# Reading a minibinder's interface with thioredoxin, one mutant at a time

The target is thioredoxin, a small redox protein, here from Micrococcales. Its binding site combines a short helical stretch with neighboring loops.

Target sequence: MTAKATTSATFEQDVLQADGPVLVDFWAEWCGPCRMVSPVLDEIAAENPDKITVLKLNVDENPDLAMKYQITSIPAMKVFDKGEVKTSIIGAKPKFALEQDLADYLK

Starting binder, 66 residues: DRLREFVLAATREIQRTKDEQGPRAGRALARRRLRELERSPDAESPEDLARMLRYYRLGIRLRFNQ

In silico complex, binder last:
């Protein structure tokens, strides 16, 4: 199961107005580590469907959002809740480390 | 938007060049495409060009300065 894409056109509804926490995975096609992190995030979302939503944002296709949220390296993940960034995670990590970073949302 | 399309196409070409010919070739192409963007007659306004240049430079920074 692959997480849904979000874009500049849909971000307000998909992320800022969402009813619960949303993890946005900032990625690009050329980013090898992004491809390694993506399936781990998909697993976490699948295991926690009522607790967190995972969406993906391509920084090449949506540079305005990448700039707005100050993305200076990828992979980068930001958890949004109630329209605000609550947690930022930078860099590829194994599943257990990501789960620790997300513990407040997964319980 | 022709500038947005230029930026997207250029960044794909730069990525391909980096992958196939190495980072030095990719950076050289990036500099060449930057000059083309700076001189583009297709800008709807100076503000639009400035925004596209910032987007372009972000894409290059992510590819070469991580």
């Amino acid at each position: 199961m692959t997480a849904k894409a979000t874009t500049s056109a849909t971000f307000e509804q998909d992320v800022l107005q969402a009813d619960g926490p949303v993890l946005v995975d900032f990625w690009a096609e050329w980013c090898g580590p992004c491809r390694m992190v993506s399936p781990v995030l998909d697993e976490i979302a699948a295991e926690n469907p009522d607790k967190i939503t995972v969406l993906k944002l391509n920084v090449d296709e949506n540079p305005d959002l990448a700039m707005k949220y100050q993305i200076t390296s990828i992979p980068a993940m930001k958890v949004f809740d109630k329209g605000e960034v609550k947690t930022s995670i930078i860099g590829a990590k194994p599943k257990f480390a990501l789960e620790q970073d997300l513990a407040d949302y997964l319980k | 938007d022709r500038l947005r399309e230029f930026v997207l196409a250029a960044t794909r070409e730069i990525q391909r060049t980096k992958d196939e010919q190495g980072p030095r070739a990719g950076r050289a192409l990036a500099r060449r495409r930057l000059r083309e963007l700076e001189r583009s007659p297709d800008a709807e306004s100076p503000e639009d060009l400035a925004r596209m240049l910032r987007y372009y430079r972000l894409g290059i920074r992510l590819r070469f300065n991580q």

The target's helix contributes P63, D64, A66 and M67, and its loops supply W30, V59, D60, E61 and I71 through I74. The starting binder meets this surface mainly with helix 3. Its R54, Y55 and L58 lie against the target helix, while L62 and R63 reach the loops.

All structures and binding outcomes here come from computation rather than measurement. Each mutant is made from, and compared with, the best design so far, which I call the template. Mutations always refer to the binder.

## Y55→H and L62→V

This double mutant is a far poorer predicted binder, with no reliable placement on the target. In the template, Y55 covers target P63, D64 and M67, and L62 touches target W30, V59, T72 and S73. Both replacements are smaller and may leave gaps, though their effects can't be separated.

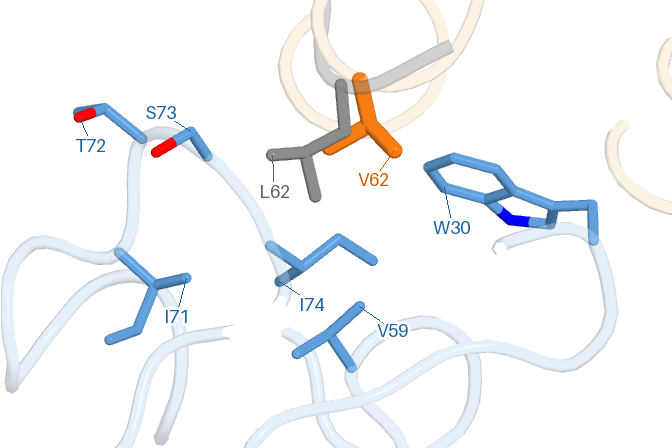
L62→V overlaid on the template's pose near target W30, V59 and I71–I74, with the old side chain gray, the new one orange and target residues blue. Each close-up shows one of several predicted models, with close polar atoms joined by dashes; the discussion ignores those that don't recur across predictions.

## Q15→G

Predicted affinity is far higher, and this mutant becomes the template. Q15, in helix 1, rests on target W30, whereas glycine makes no lasting contact. Elsewhere, binder L8 gains target D60, L62 gains I71, and N65 hydrogen-bonds to the T72 backbone, although Q66 leaves S73. Removing the side chain may let the binder settle more closely.

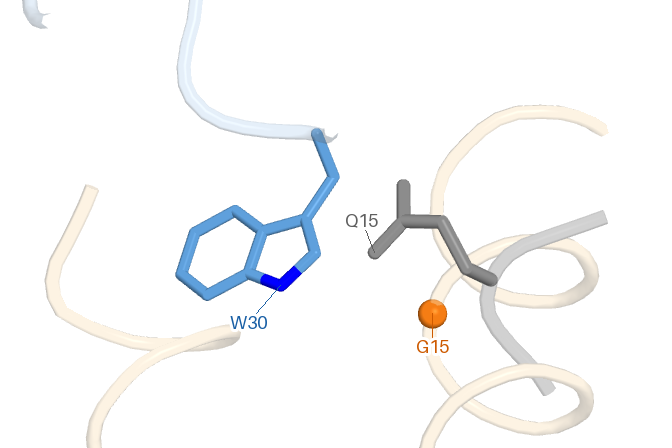
Q15→G beside target W30.

## L62→R

Arginine here makes a much poorer predicted binder, and no dependable pose emerges. The leucine sits among target W30, V59, I71, T72 and S73. A long, charged side chain is probably hard to bury against that partly hydrophobic patch.

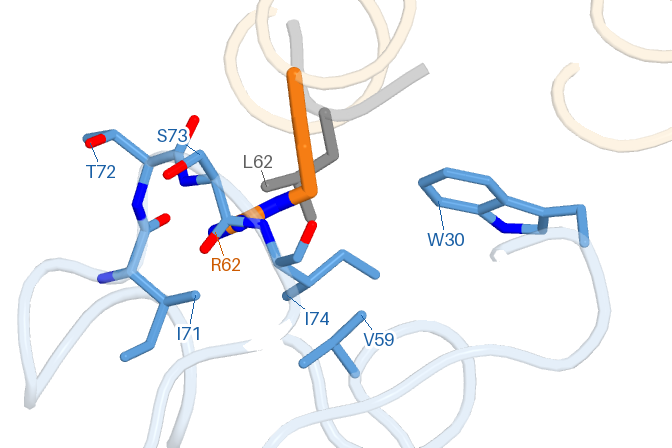
L62→R on the template's pose, with target W30, V59 and I71–I74.

## R4→K and L58→E

Predicted affinity drops sharply, and the binding position becomes uncertain. R4, in helix 1, hydrogen-bonds to the backbone of target E61 and touches P63, while L58 packs against target A66. Lysine keeps the charge but has less reach, and glutamate brings charge to a nonpolar contact. Either could be responsible.

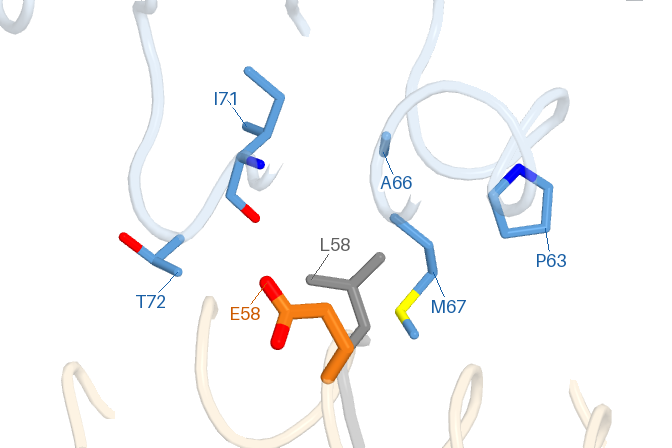
L58→E on the template's pose, near target P63, A66 and M67.

## Y55→Q

The mutant is a far poorer predicted binder. Glutamine still touches target P63 and M67 but misses D64, and binder R54 loses M67. Tyrosine's broad ring seems to cover this helix in a way that a slim polar chain cannot.

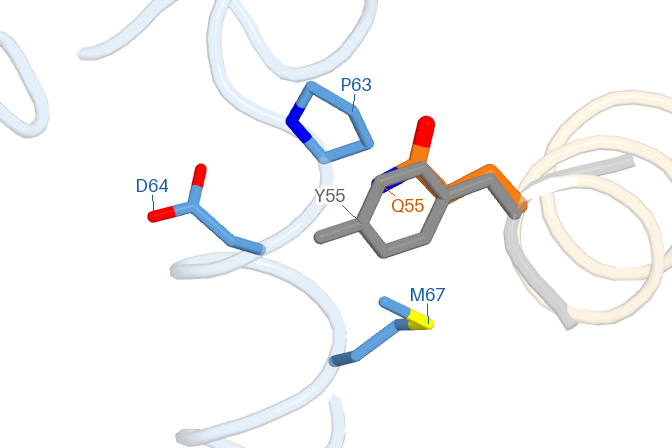
Y55→Q against target P63, D64 and M67.

## L62→A

With alanine, predicted affinity is much lower and the model finds no convincing complex. A methyl group presumably cannot span the gap that leucine fills between target W30, V59 and I71–S73. Being nonpolar is apparently not enough.

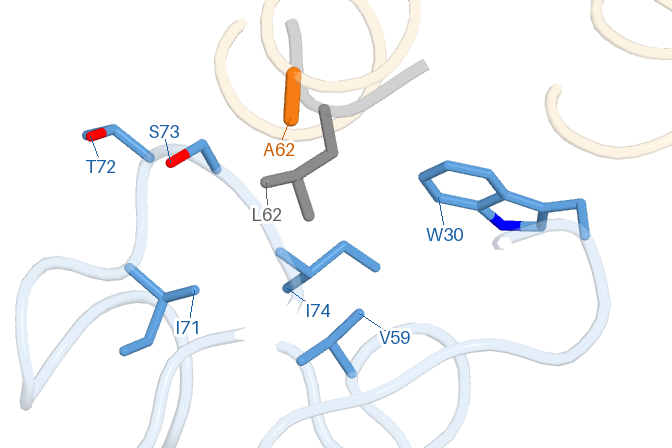
L62→A on the template's pose, among target W30, V59 and I71–I74.

## Y55→I and Q66→F

Together these give a far poorer predicted binder. Isoleucine, like glutamine, keeps target P63 and M67 but loses D64. At the binder's tail, Q66 lies against target W30 and hydrogen-bonds to the I74 backbone. Phenylalanine's side chain cannot make that bond and only grazes I74.

Binder R51 gains a salt bridge to target D64, but L62 loses I71 and N65 loses its bond to T72. Both mutations may contribute.

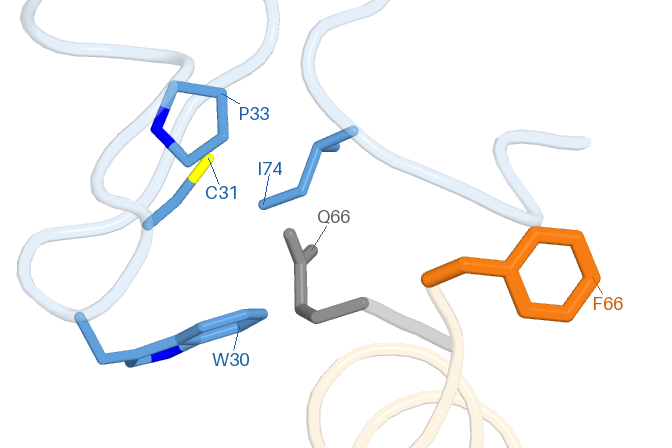
Q66→F near target W30, P33 and I74.

## L8→N and L58→Y

Predicted affinity is essentially unchanged, so the template stays. Tyrosine keeps leucine's contact with target A66, adds M67 and hydrogen-bonds to the I71 backbone. Meanwhile, asparagine in helix 1 only brushes target D60, and binder L62 loses I71. Gains and losses may cancel, but position 58 appears to have room for a ring.

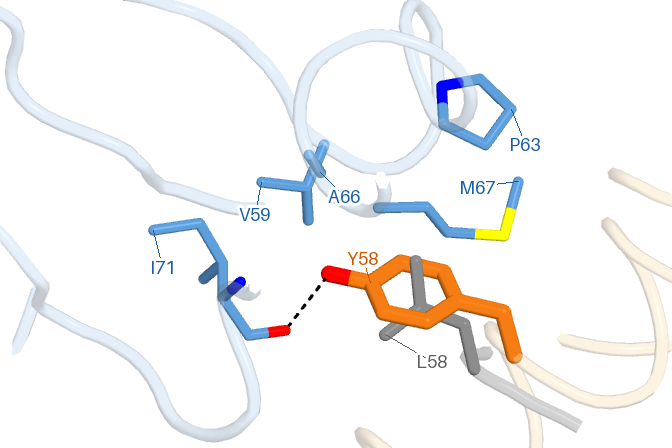
L58→Y beside target A66, M67 and I71.

## L62→M

Methionine makes a poorer predicted binder, though the drop is milder than with arginine or alanine. It retains target W30, V59, I71 and T72 but loses S73, while binder L58 picks up T72. Similar size and hydrophobicity probably preserve the pose, with the flexible, unbranched chain fitting less snugly.

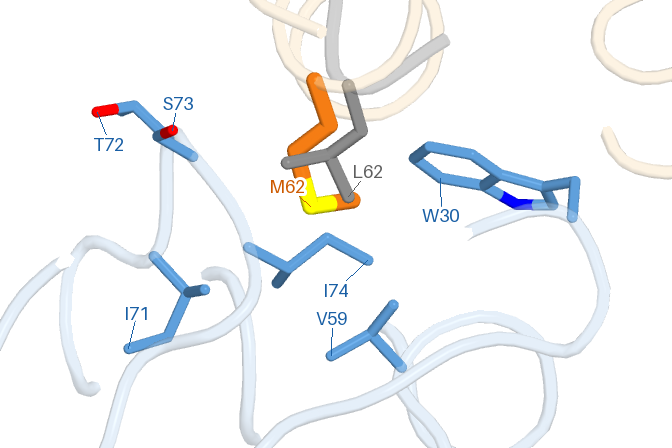
L62→M among target W30, V59 and I71–I74.

## T11→K and R61→D

This pair is a better predicted binder and is carried forward as the template. T11, in helix 1, has no persistent target contact. Lysine reaches target D60, packing against it and forming both a salt bridge and a backbone hydrogen bond. In helix 3, aspartate gives up R61's contact with target T72.

Binder R4 gains a salt bridge to target E61, L8 shifts from D60 to E61, and Q66 regains S73, while L58 loses A66 and L62 loses I71. Lysine's match to the acidic loop is a plausible explanation, but neither mutation is tested alone.

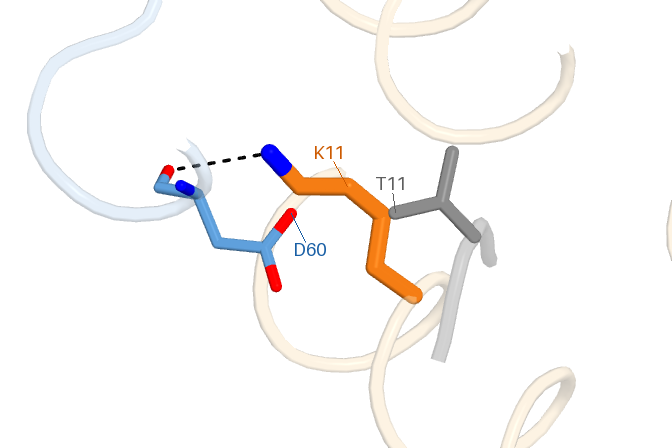
T11→K next to target D60.

## L62→T

Predicted affinity falls steeply, leaving no trustworthy pose. Threonine is shorter and more polar than leucine, and branches close to the backbone. It likely cannot reproduce the packing against target W30, V59, T72 and S73.

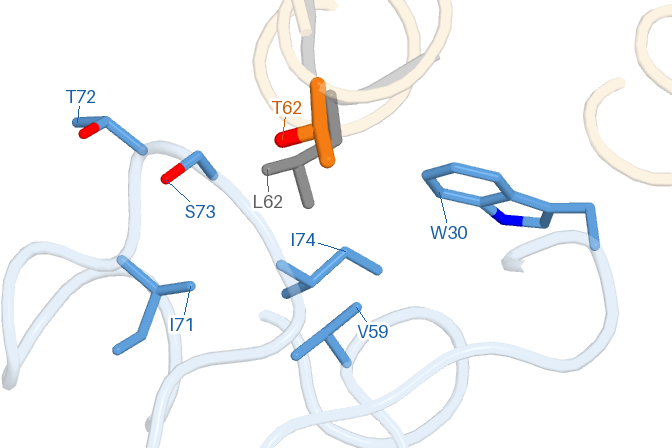
L62→T on the template's pose, facing target W30, V59 and I71–I74.

## R4→E and L62→M

The result is a much poorer predicted binder. Glutamate loses R4's salt bridge and backbone hydrogen bond to target E61, as expected for an acid facing an acid. Methionine again misses target S73, though it touches I71.

Binder R12 now pairs with target E61, L8 gains D60, and L58 trades P63 for A66, while Q66 loses its bond to I74. Methionine alone costs less on the previous template, which suggests that the charge reversal adds to the damage.

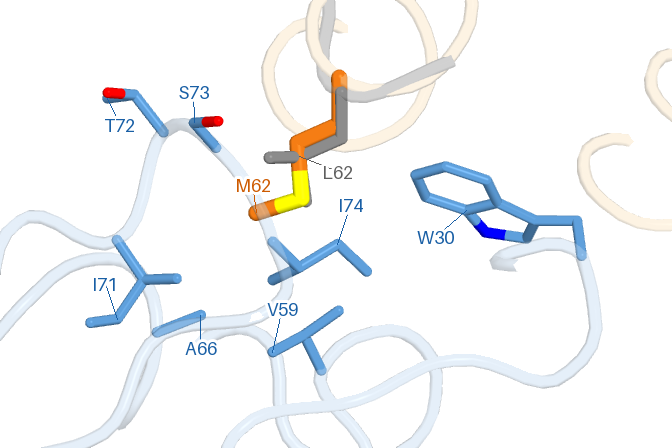
L62→M with target W30, V59, A66 and I71–I74.

## R4→N and G59→K

Here predicted affinity is far lower, and the binder has no well-defined position. Asparagine is neutral and probably too short to replace R4 at target E61. Binder G59, in helix 3, only skims target D60. Lysine there might seem a good charge partner, but it could crowd the interface. The two effects remain entangled.

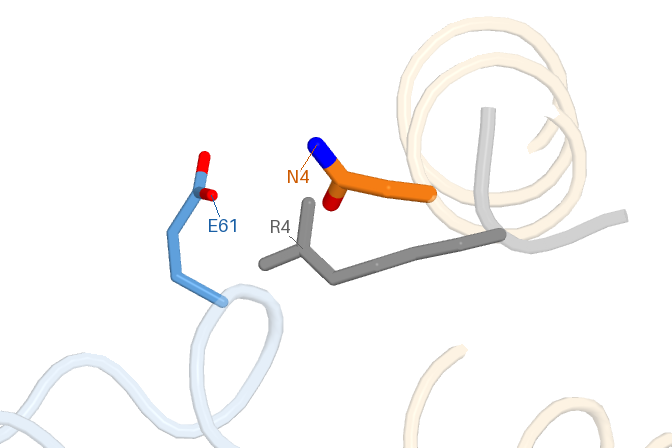
R4→N on the template's pose, beside target E61.

## R54→Q and Y55→R

This mutant is also a far poorer predicted binder, without a credible docked structure. R54 leans on target M67, and Y55 spans P63, D64 and M67. Arginine could in principle pair with D64, but it lacks the aromatic ring. That loss fits the other position 55 results, although R54→Q may matter too.

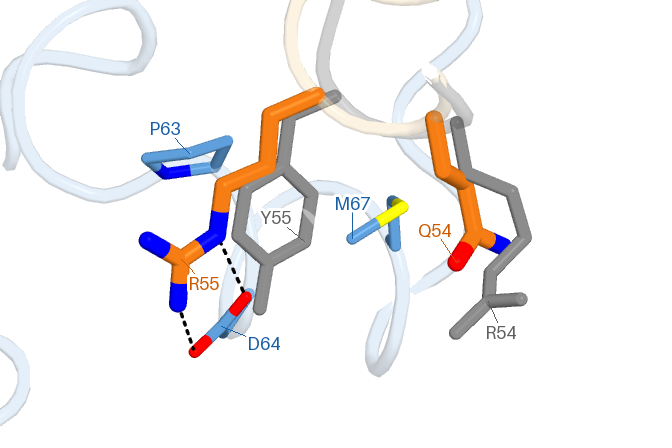
Y55→R and R54→Q near target P63, D64 and M67.

## Q66→Y

Tyrosine at the tail gives much lower predicted affinity and an unresolved pose. Glutamine touches target S73 and hydrogen-bonds to the I74 backbone. Tyrosine can form hydrogen bonds too, but its bulky ring probably cannot present the hydroxyl at the same spot.

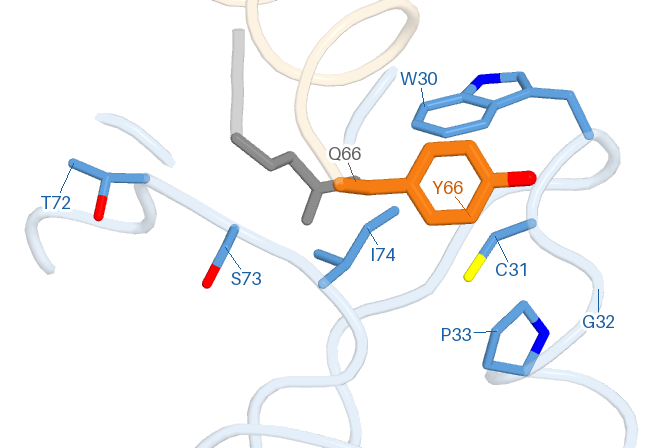
Q66→Y near target W30–P33 and T72–I74.

## L62→F

Phenylalanine yields a far poorer predicted binder, which the model cannot place with confidence. Leucine's niche between target W30, V59, T72 and S73 may be too tight for a rigid ring. With the smaller replacements also faring badly, shape seems as important as hydrophobicity.

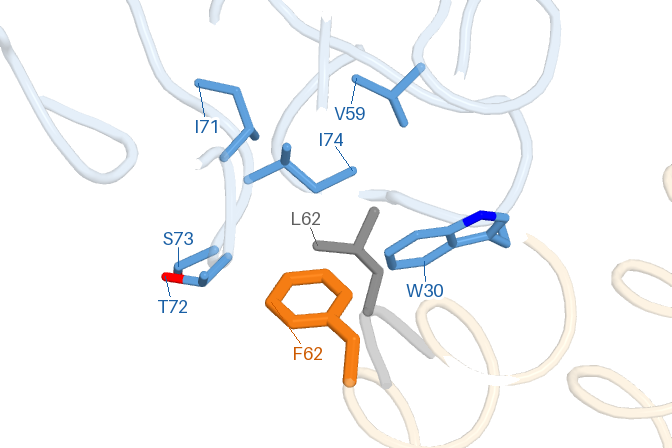
L62→F on the template's pose, amid target W30, V59 and I71–I74.

## L58→F and D61→R

Predicted affinity is higher, and this mutant becomes the template. Where L58 touches target P63, phenylalanine packs against A66 and M67, as tyrosine does in the earlier mutant. D61→R restores the starting residue, and neither side chain holds a steady target contact. Binder R54 loses target M67, and R63 loses its salt bridge to D60.

The ring's nonpolar packing is an appealing explanation, but the accompanying charge change could also help.

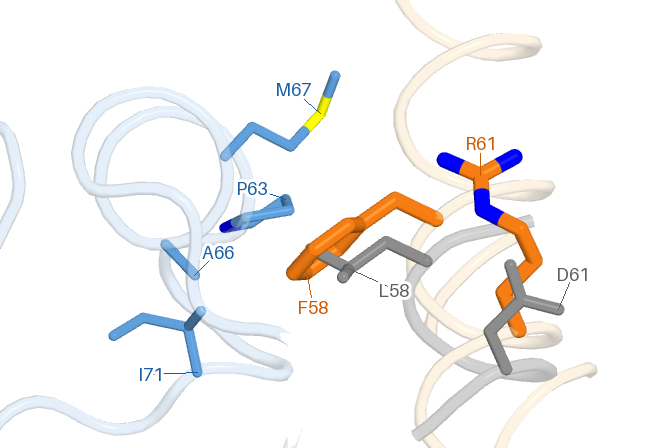
L58→F with D61→R, near target P63, A66, M67 and I71.

## What this thioredoxin surface wants

The best design carries T11→K, Q15→G and L58→F. It is a far better predicted binder than the start, with a confidently modelled interface.

Final sequence: DRLREFVLAAKREIGRTKDEQGPRAGRALARRRLRELERSPDAESPEDLARMLRYYRFGIRLRFNQ

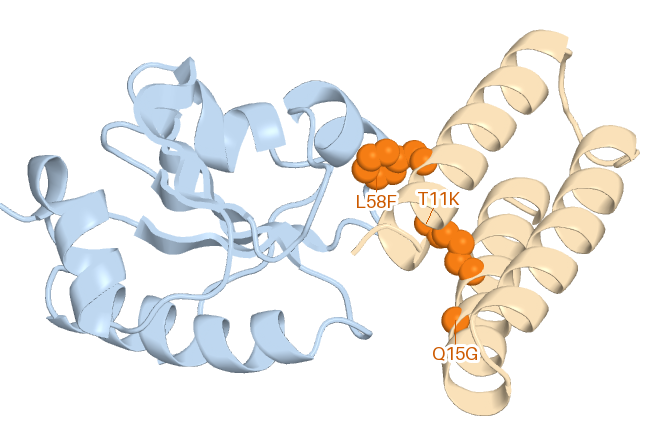
The final complex, with the target pale blue, the binder pale orange and side chains that differ from the start as orange spheres.

The predictions favor a closely fitted hydrophobic center on helix 3. Binder L62 suits the patch formed by target W30, V59, T72 and S73, with R63 also resting on W30. Over the target helix, they favor aromatics: Y55 across P63, D64 and M67, and F58 against A66 and M67, though F58's benefit is seen only in a double mutant.

At the edges, the predictions favor positive side chains on helix 1, with K11 at target D60 and R4 at the E61 backbone, while L8 packs against E61. Glycine at binder position 15 gives the one large gain traceable to a single mutation. Q66 supplies a slim hydrogen-bonding partner for the target's I74 backbone.

The changes to avoid, by these predictions, are smaller, bulkier or polar replacements for L62, even the similar methionine, as well as giving up Y55 or putting a ring at binder position 66. Replacing R4, or adding charge at binder positions 58 and 59, also looks risky, although that evidence comes only from paired mutations.